The target is TraM, a probable transcriptional repressor. The site considered here combines a helical surface with the acidic loop near its C-terminus, and the binder is a nanobody.

The target sequence is: MNDMGSSEVNDENKEKEARYSVMTKSELEALAVSAIREHRRLLWADQAVYEEWLRASDDPSISGPVLQTLQDEYVARQKRSEAQQEELSDILDALGFVPDVPFDDDN

The starting nanobody is: EVQLVESGGGLVQAGGSLRLSCAASGSFSGVYEMGWYRQAPGKQRVVVASITSSGSTEYSNSVKGRFTISRDNAKNTVYLQMNSLKPEDTAVYYCWLEDYKFNGYWGQGTQVTVSS

Folding the sequences together gives this model.
Amino acid sequence: MNDMGSSEVNDENKEKEARYSVMTKSELEALAVSAIREHRRLLWADQAVYEEWLRASDDPSISGPVLQTLQDEYVARQKRSEAQQEELSDILDALGFVPDVPFDDDN
Amino acid sequence: EVQLVESGGGLVQAGGSLRLSCAASGSFSGVYEMGWYRQAPGKQRVVVASITSSGSTEYSNSVKGRFTISRDNAKNTVYLQMNSLKPEDTAVYYCWLEDYKFNGYWGQGTQVTVSS
């Protein structure tokens, strides 16, 4: 597997750099556009789930297990969104500029 | 470094209108987008409206059709025109700016109170 003298932390950092460095600028730009759209989609979707939890917490007909499920979902979404934002940052660093990506809903 | 200063909040009757302003100072090379969030007591800060550097806009469903975000690039200022205000719109409204690294910067907030 790994060489006994090899640092696994250094290998992971080099794997990240190598992944983006073998991509063309066109491929990196497409990845960045997709990641920006995903970042925005997650921002609005996470908020919709939080707002659903708020409405449920004020509704006496909603069971405790349903309320817990909604809370677990919005917490899990926050963690996923944080990870996606880190990936977006790495992609933009490799690309070297930020593409202008319009919002889809404004057409 | 970027500094954001909001103004235009206040007390207004339901059905009324308010116009919020946010003046950004500092370097904007690399400013990706600006927007408005709001935070009601005991709740998370939530996005209300966003505008990209090219003028593309997006709104939360709760304000769509009532609120309009705009910007004046010459003044480095973003605006939120809030029409048909409801008590549910009562919150502290924060100006927000996202840079090339998608780091967020926040203003101090301006209170909007909508009475019935």
């Amino acid at each position: 597997m790994n060489d006994m003298g090899s640092s696994e932390v250094n290998d992971e950092n080099k794997e990240k750099e190598a992944r983006y460095s073998v991509m063309t600028k066109s491929e990196l730009e497409a990845l960045a556009v997709s990641a920006i759209r995903e970042h925005r989609r997650l921002l609005w979707a996470d908020q919709a789930v939080y707002e659903e939890w708020l409405r449920a917490s004020d509704d006496p007909s909603i069971s405790g297990p349903v309320l817990q499920t909604l809370q677990d979902e919005y917490v899990a979404r926050q963690k996923r969104s944080e990870a996606q934002q880190e990936e977006l940052s790495d992609i933009l660093d490799a690309l070297g500029f930020v593409p202008d990506v319009p919002f889809d809903d404004d057409n | 470094e970027v500094q954001l200063v909001e103004s235009g909040g206040g007390l207004v009757q339901a059905g009324g209108s308010l116009r919020l302003s946010c003046a950004a100072s500092g370097s904007f090379s690399g400013v990706y987008e600006m927007g408005w969030y709001r935070q009601a007591p005991g709740k998370q800060r939530v996005v209300v409206a966003s505008i990209t550097s090219s003028g593309s806009t997006e709104y939360s469903n709760s304000v769509k059709g009532r609120f309009t975000i705009s910007r004046d690039n010459a003044k480095n200022t973003v605006y939120l025109q809030m029409n048909s205000l409801k008590p549910e719109d009562t919150a502290v409204y924060y100006c927000w700016l996202e840079d090339y690294k998608f780091n967020g910067y926040w203003g101090q907030g301006t209170q909007v109170t909508v009475s019935s």

Residues are numbered sequentially along each chain, not by an antibody scheme, and all mutations are in the binder. Structures and effects on binding are plausible computed estimates, not measurements. Each mutant is built on and compared with the current lead, initially the starting nanobody, which cannot be placed reliably on the target.

Ser56→Gly + Glu58→Asp, both in CDR2, lowers predicted affinity. One mutation removes a hydroxyl and the other shortens an acid, but neither design has a dependable pose to explain the loss.

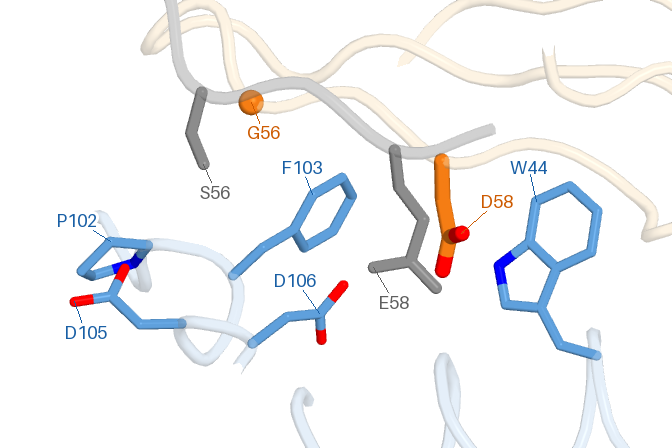
Ser56→Gly + Glu58→Asp near target Trp44, Pro102 and Phe103, with old side chains gray, new ones orange and target residues blue. Only one of the repeated predictions is pictured each time, with dashes for its possible hydrogen bonds; a bond that most other predictions lack is treated as absent in the text.

Phe102→Tyr makes modelled binding essentially no different. With a hydroxyl added to this CDR3 ring, the placement remains uncertain.

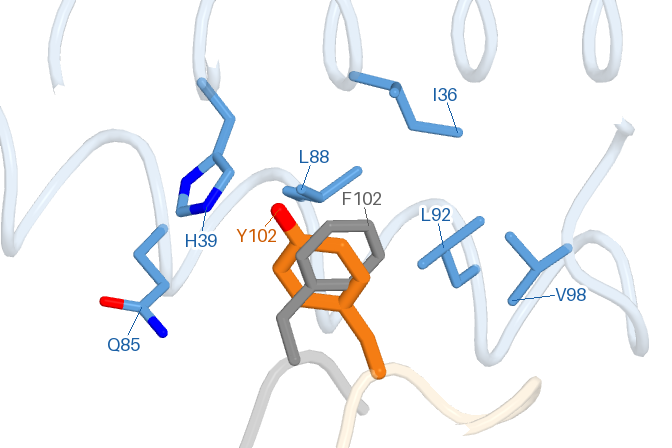
Phe102→Tyr near target Ile36, His39 and Leu88.

One would expect the Tyr32→Leu + Phe102→Leu mutant to bind about as tightly as the current lead. It replaces aromatic rings in CDR1 and CDR3, though without a settled pose this says little about their roles.

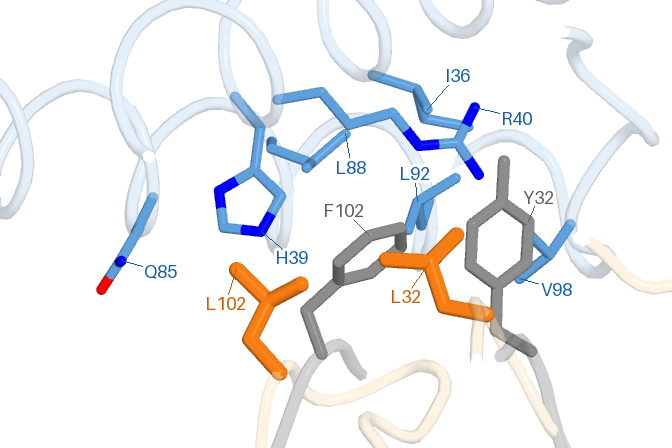
Tyr32→Leu + Phe102→Leu near target Ile36, Arg40 and Val98.

Ile51→Thr + Ser56→Asn is predicted to be detrimental to binding. These CDR2 mutations also leave the pose unresolved, so no contact can be blamed.

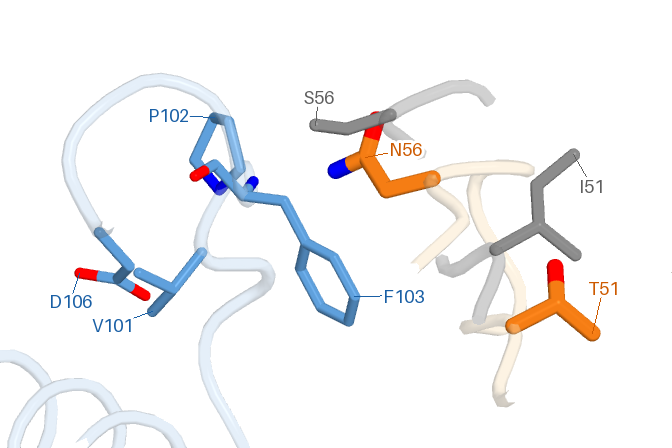
Ile51→Thr + Ser56→Asn near target Pro102 and Phe103.

Glu58→Lys produces tighter predicted binding and becomes the current lead. A credible pose emerges, with the lysine lying against target Trp44 and Phe103. Its long aliphatic stem suits these rings, and removing a negative charge near the acidic tail may also help.

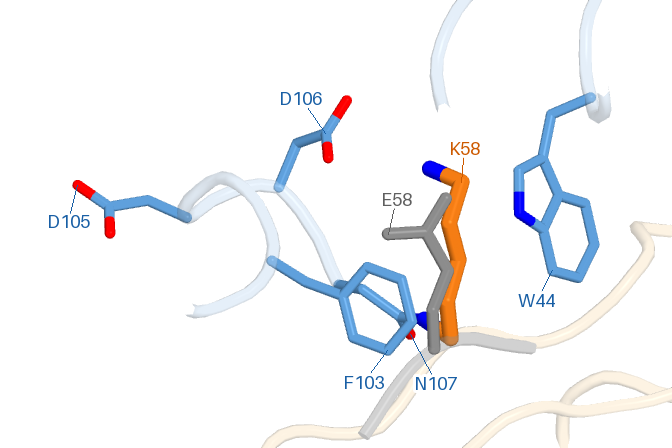
Glu58→Lys near target Trp44, Phe103 and Asp105.

Thr57→Ser leaves predicted affinity roughly unchanged and is not retained. This CDR2 residue trades a backbone hydrogen bond with target Asn107 for a glancing contact with target Phe103, suggesting that the bond matters little.

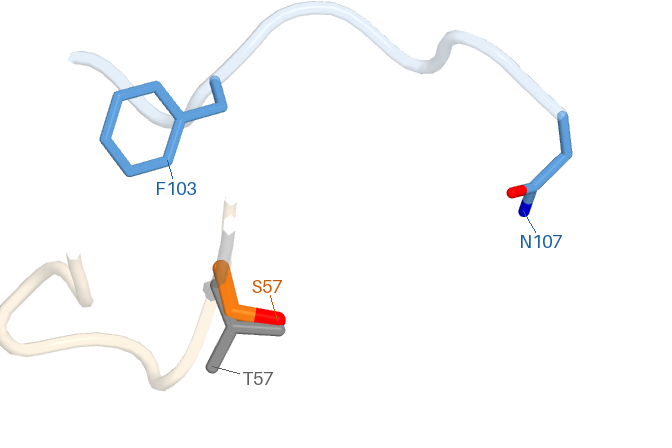
Thr57→Ser near target Phe103 and Asn107.

Glu98→Leu + Asn103→Asp makes modelled binding stronger, and both mutations are carried forward. Neither CDR3 position touches the target consistently before or after, so contacts do not explain the gain. An effect on loop conformation is possible.

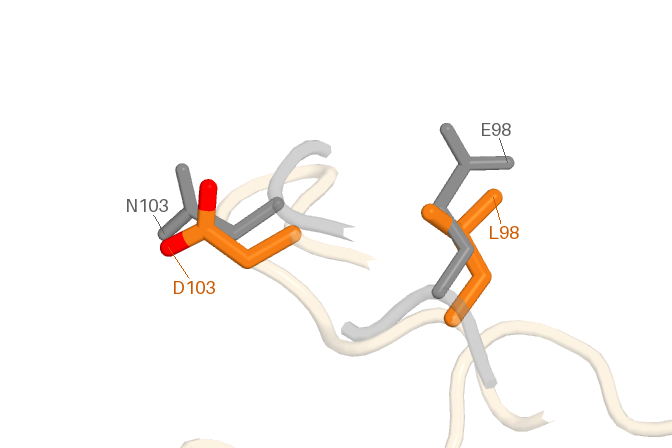
Glu98→Leu + Asn103→Asp, with no target residue close enough to draw.

One would expect the Ser53→Val + Ser56→Thr mutant to bind much more weakly. In the current lead's CDR2, Ser53 only grazes target Asp100, while Ser56 rests on target Pro102 and hydrogen-bonds to the backbone of target Phe103. With both serines replaced by β-branched residues, the pose becomes unreliable.

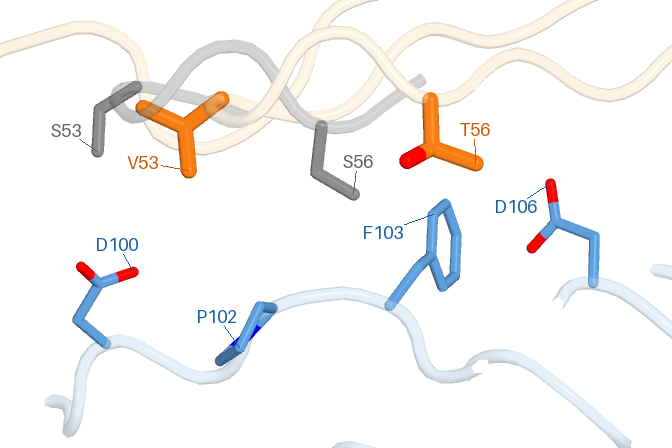
Ser53→Val + Ser56→Thr near target Asp100, Pro102 and Phe103.

Lys58→Glu + Leu98→Ile is likely to be detrimental to binding. The glutamate still lies against target Trp44 and Phe103 and adds a hydrogen bond to the tryptophan, while binder residue 98 stays out of steady contact. Binder Gln44, however, loses target Tyr74. The restored negative charge may be unfavorable, consistent with the earlier gain from lysine.

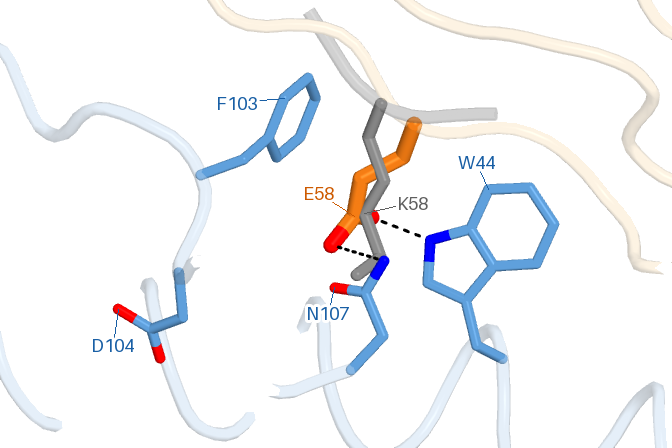
Lys58→Glu near target Trp44, Phe103 and Asp104.

Ser50→Tyr + Lys58→Tyr produces far weaker predicted binding, with no dependable pose. Both original CDR2 residues touch target Phe103, so two large rings may crowd it, although their effects cannot be separated.

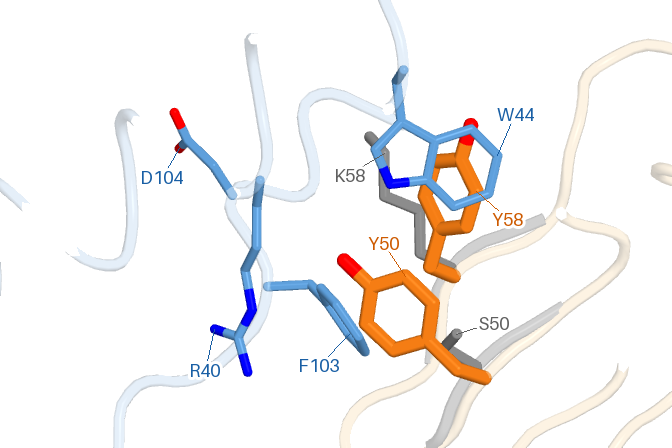
Ser50→Tyr + Lys58→Tyr laid onto the earlier pose, near target Arg40, Trp44 and Phe103.

Gly104→Ala sharply lowers predicted affinity. Neither residue makes a steady contact from this CDR3 position. Elsewhere, binder Val47 gains target Leu43 and binder Glu33 loses target Phe103, shifts that hardly explain so large a loss.

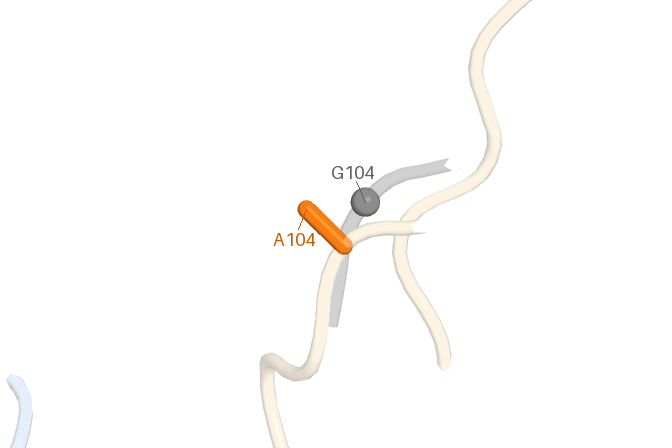
Gly104→Ala, with no target residue close enough to draw.

Ile51→Val makes modelled binding little different and is not kept. Either side chain merely brushes target Phe103, and the accompanying loss of contact between binder Glu33 and that ring appears tolerable.

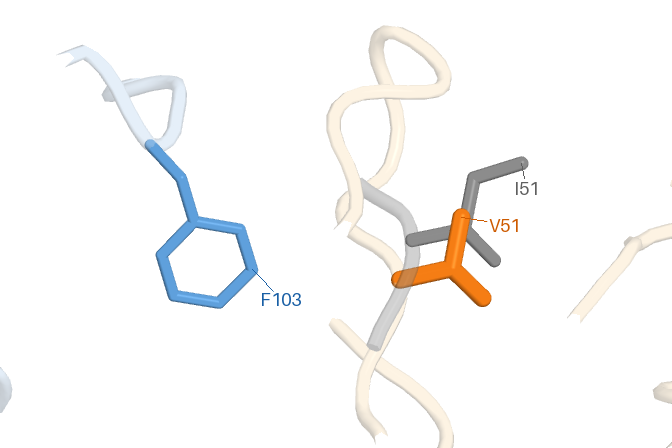
Ile51→Val beside target Phe103.

One would expect the Ser56→Thr mutant to bind far more weakly. The reliable pose is lost, and with it the serine's contacts with target Pro102 and the Phe103 backbone. This mutation alone therefore suffices for the kind of loss seen when it was paired with Ser53→Val. Threonine keeps the hydroxyl, so its branching methyl probably fits poorly against the target loop.

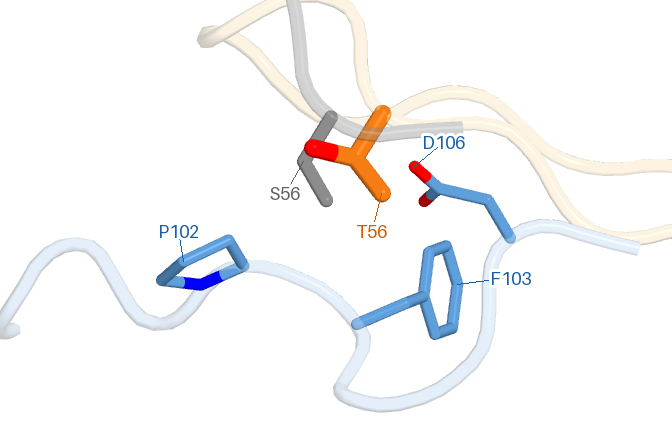
Ser56→Thr near target Pro102, Phe103 and Asp106.

Glu33→Asp + Thr52→Asn is predicted to be strongly detrimental. The shorter CDR1 acid keeps its salt bridge with target Arg40 but no longer reaches target Phe103. The CDR2 asparagine retains contact with that ring and adds a hydrogen bond to the backbone of target Val101, while binder Ser54 gains one to target Asp100. The added bonds evidently do not compensate, though the source of the loss is unclear.

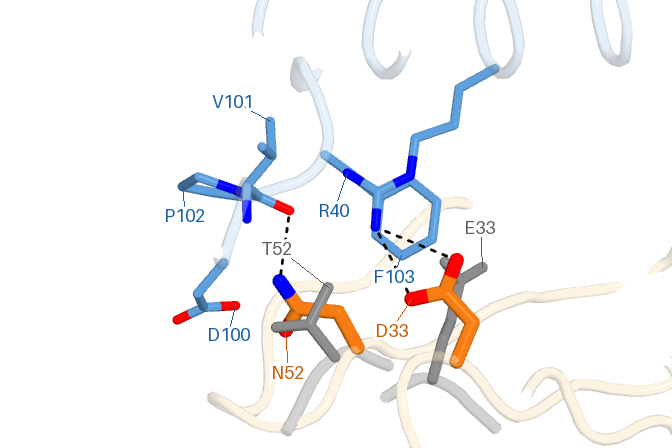
Glu33→Asp + Thr52→Asn near target Arg40, Val101 and Phe103.

Tyr32→Arg + Ser53→Arg produces much weaker modelled binding and an uncertain pose. The tyrosine had covered target Val98 and hydrogen-bonded to the backbone of target Pro99, whereas the serine had only skimmed target Asp100. Adding positive charge near the acidic loop is thus not sufficient, perhaps because fit matters more here.

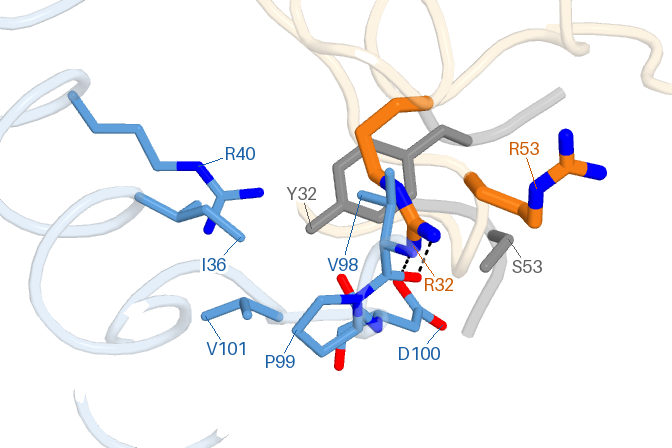
Tyr32→Arg + Ser53→Arg near target Val98, Pro99 and Asp100.

Lys58→Tyr + Gly104→Ala raises predicted affinity and becomes the current lead. The pose shifts. Whereas the lysine touched target Trp44 and Phe103, the tyrosine lies along target Phe103, Asp104 and Asp105, hydrogen-bonding to the last. The alanine now meets target Leu43, a suitable partner for a methyl group.

Binder Tyr32 also gains a hydrogen bond to the backbone of target Val101, binder Tyr37 meets target Trp44, and binder Arg45 forms a salt bridge with target Glu51. Binder Glu33, Lys43 and Gln44 lose their contacts with target Phe103, Leu54 and Tyr50, respectively. Each mutation previously appeared in a much poorer mutant, the alanine on its own, so their value seems to depend on context.

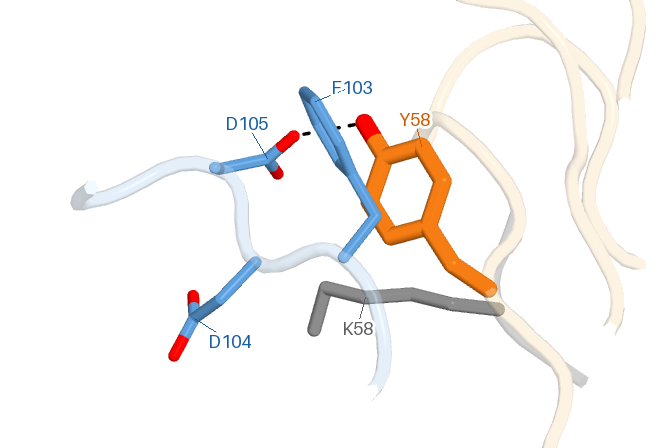
Lys58→Tyr near target Phe103, Asp104 and Asp105, with the old binder laid onto the new pose.

Tyr32→Trp + Trp96→Phe makes predicted binding far weaker. The new tryptophan contacts target Ile36 and Val98 but lacks the tyrosine's hydrogen bonds to the backbone of target Pro99 and Val101. In CDR3, the smaller Phe96 still touches target Trp44, while elsewhere binder Thr52 loses its packing against target Asp100. The missing hydroxyl is a plausible cause, but is not tested separately.

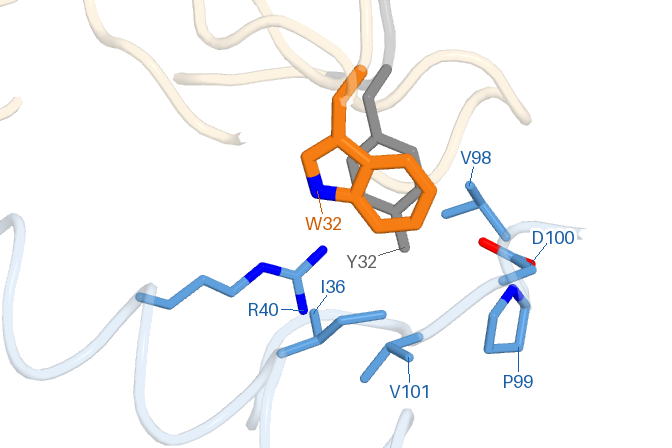
Tyr32→Trp near target Ile36, Val98, Pro99 and Val101.

One would expect the Tyr100→Glu mutant to bind about as tightly as the current lead, which is kept. The CDR3 tyrosine rests on target Val98 and the glutamate makes no steady contact, so this packing appears dispensable.

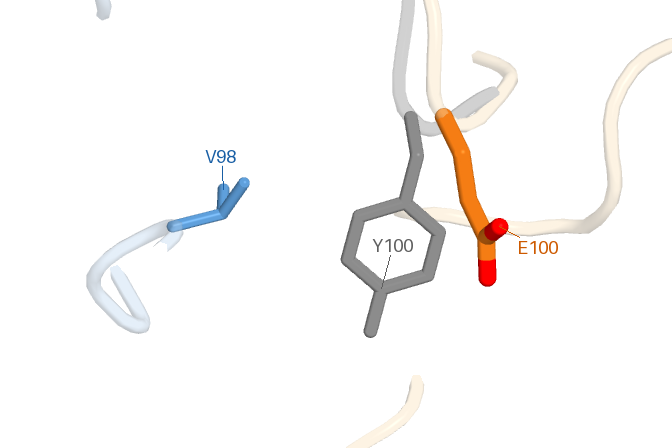
Tyr100→Glu beside target Val98.

Ser56→Lys + Tyr58→Asp is likely to be detrimental to binding. Like the serine, the lysine touches target Pro102 and hydrogen-bonds to target Asp100, though now through that residue's backbone and with added packing. The aspartate retains target Phe103 but loses target Asp104 and Asp105, while binder Trp96 gains contact with target Phe103. A short acid beside two target acids may account for the decline.

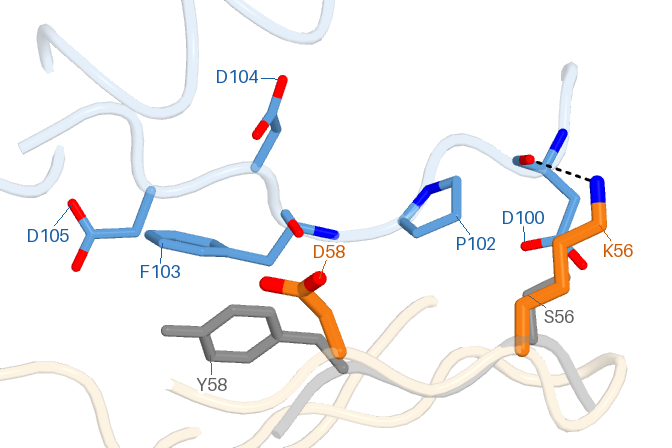
Ser56→Lys + Tyr58→Asp near target Asp100, Pro102, Phe103 and Asp105.

The best design overall carries Glu58→Tyr + Glu98→Leu + Asn103→Asp + Gly104→Ala. It is predicted to bind far better than the starting nanobody, through a confidently modelled interface.

Its sequence is: EVQLVESGGGLVQAGGSLRLSCAASGSFSGVYEMGWYRQAPGKQRVVVASITSSGSTYYSNSVKGRFTISRDNAKNTVYLQMNSLKPEDTAVYYCWLLDYKFDAYWGQGTQVTVSS

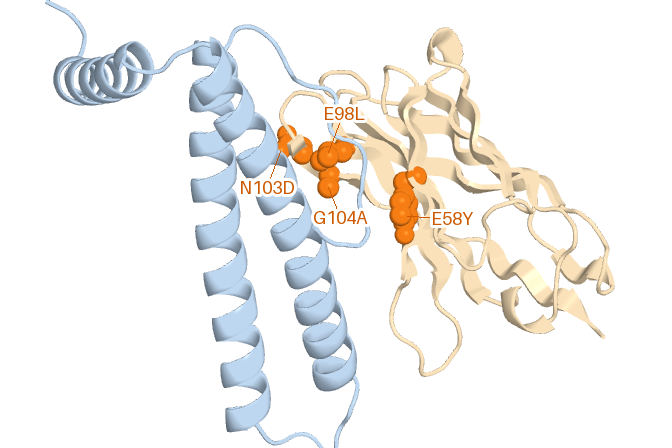
The final complex, with the target pale blue, the binder pale orange and side chains that differ from the start shown as orange spheres.

The predictions favor a binder that covers the target's helices with nonpolar side chains and holds its loop through hydrogen bonds. Binder Tyr37, Val47, Trp96 and Trp106 gather around target Trp44, and binder Ala104 meets target Leu43. Binder Phe102 contacts target Ile36, His39, Leu88, Leu92 and Val98, while binder residues 101 to 103 hydrogen-bond to target Gln85. Salt bridges join binder Glu33 to target Arg40 and binder Arg45 to target Glu51. Many of these contacts are not tested individually.

Along the target loop, the favored binder residues are a tyrosine at 32 to reach the backbone, small hydroxyl-bearing residues at 52, 54 and 56 around target Asp100, and a tyrosine at 58, paired with alanine at 104. Binder positions 51, 57 and 100 tolerate the mutations tried. The predictions argue against threonine at 56 and, in this series, alanine at 104 without its tyrosine partner. Less certainly, because the evidence comes mostly from paired mutations, they disfavor an acid at 58, added bulk at 50 or 53, and replacing Tyr32 once the pose is established.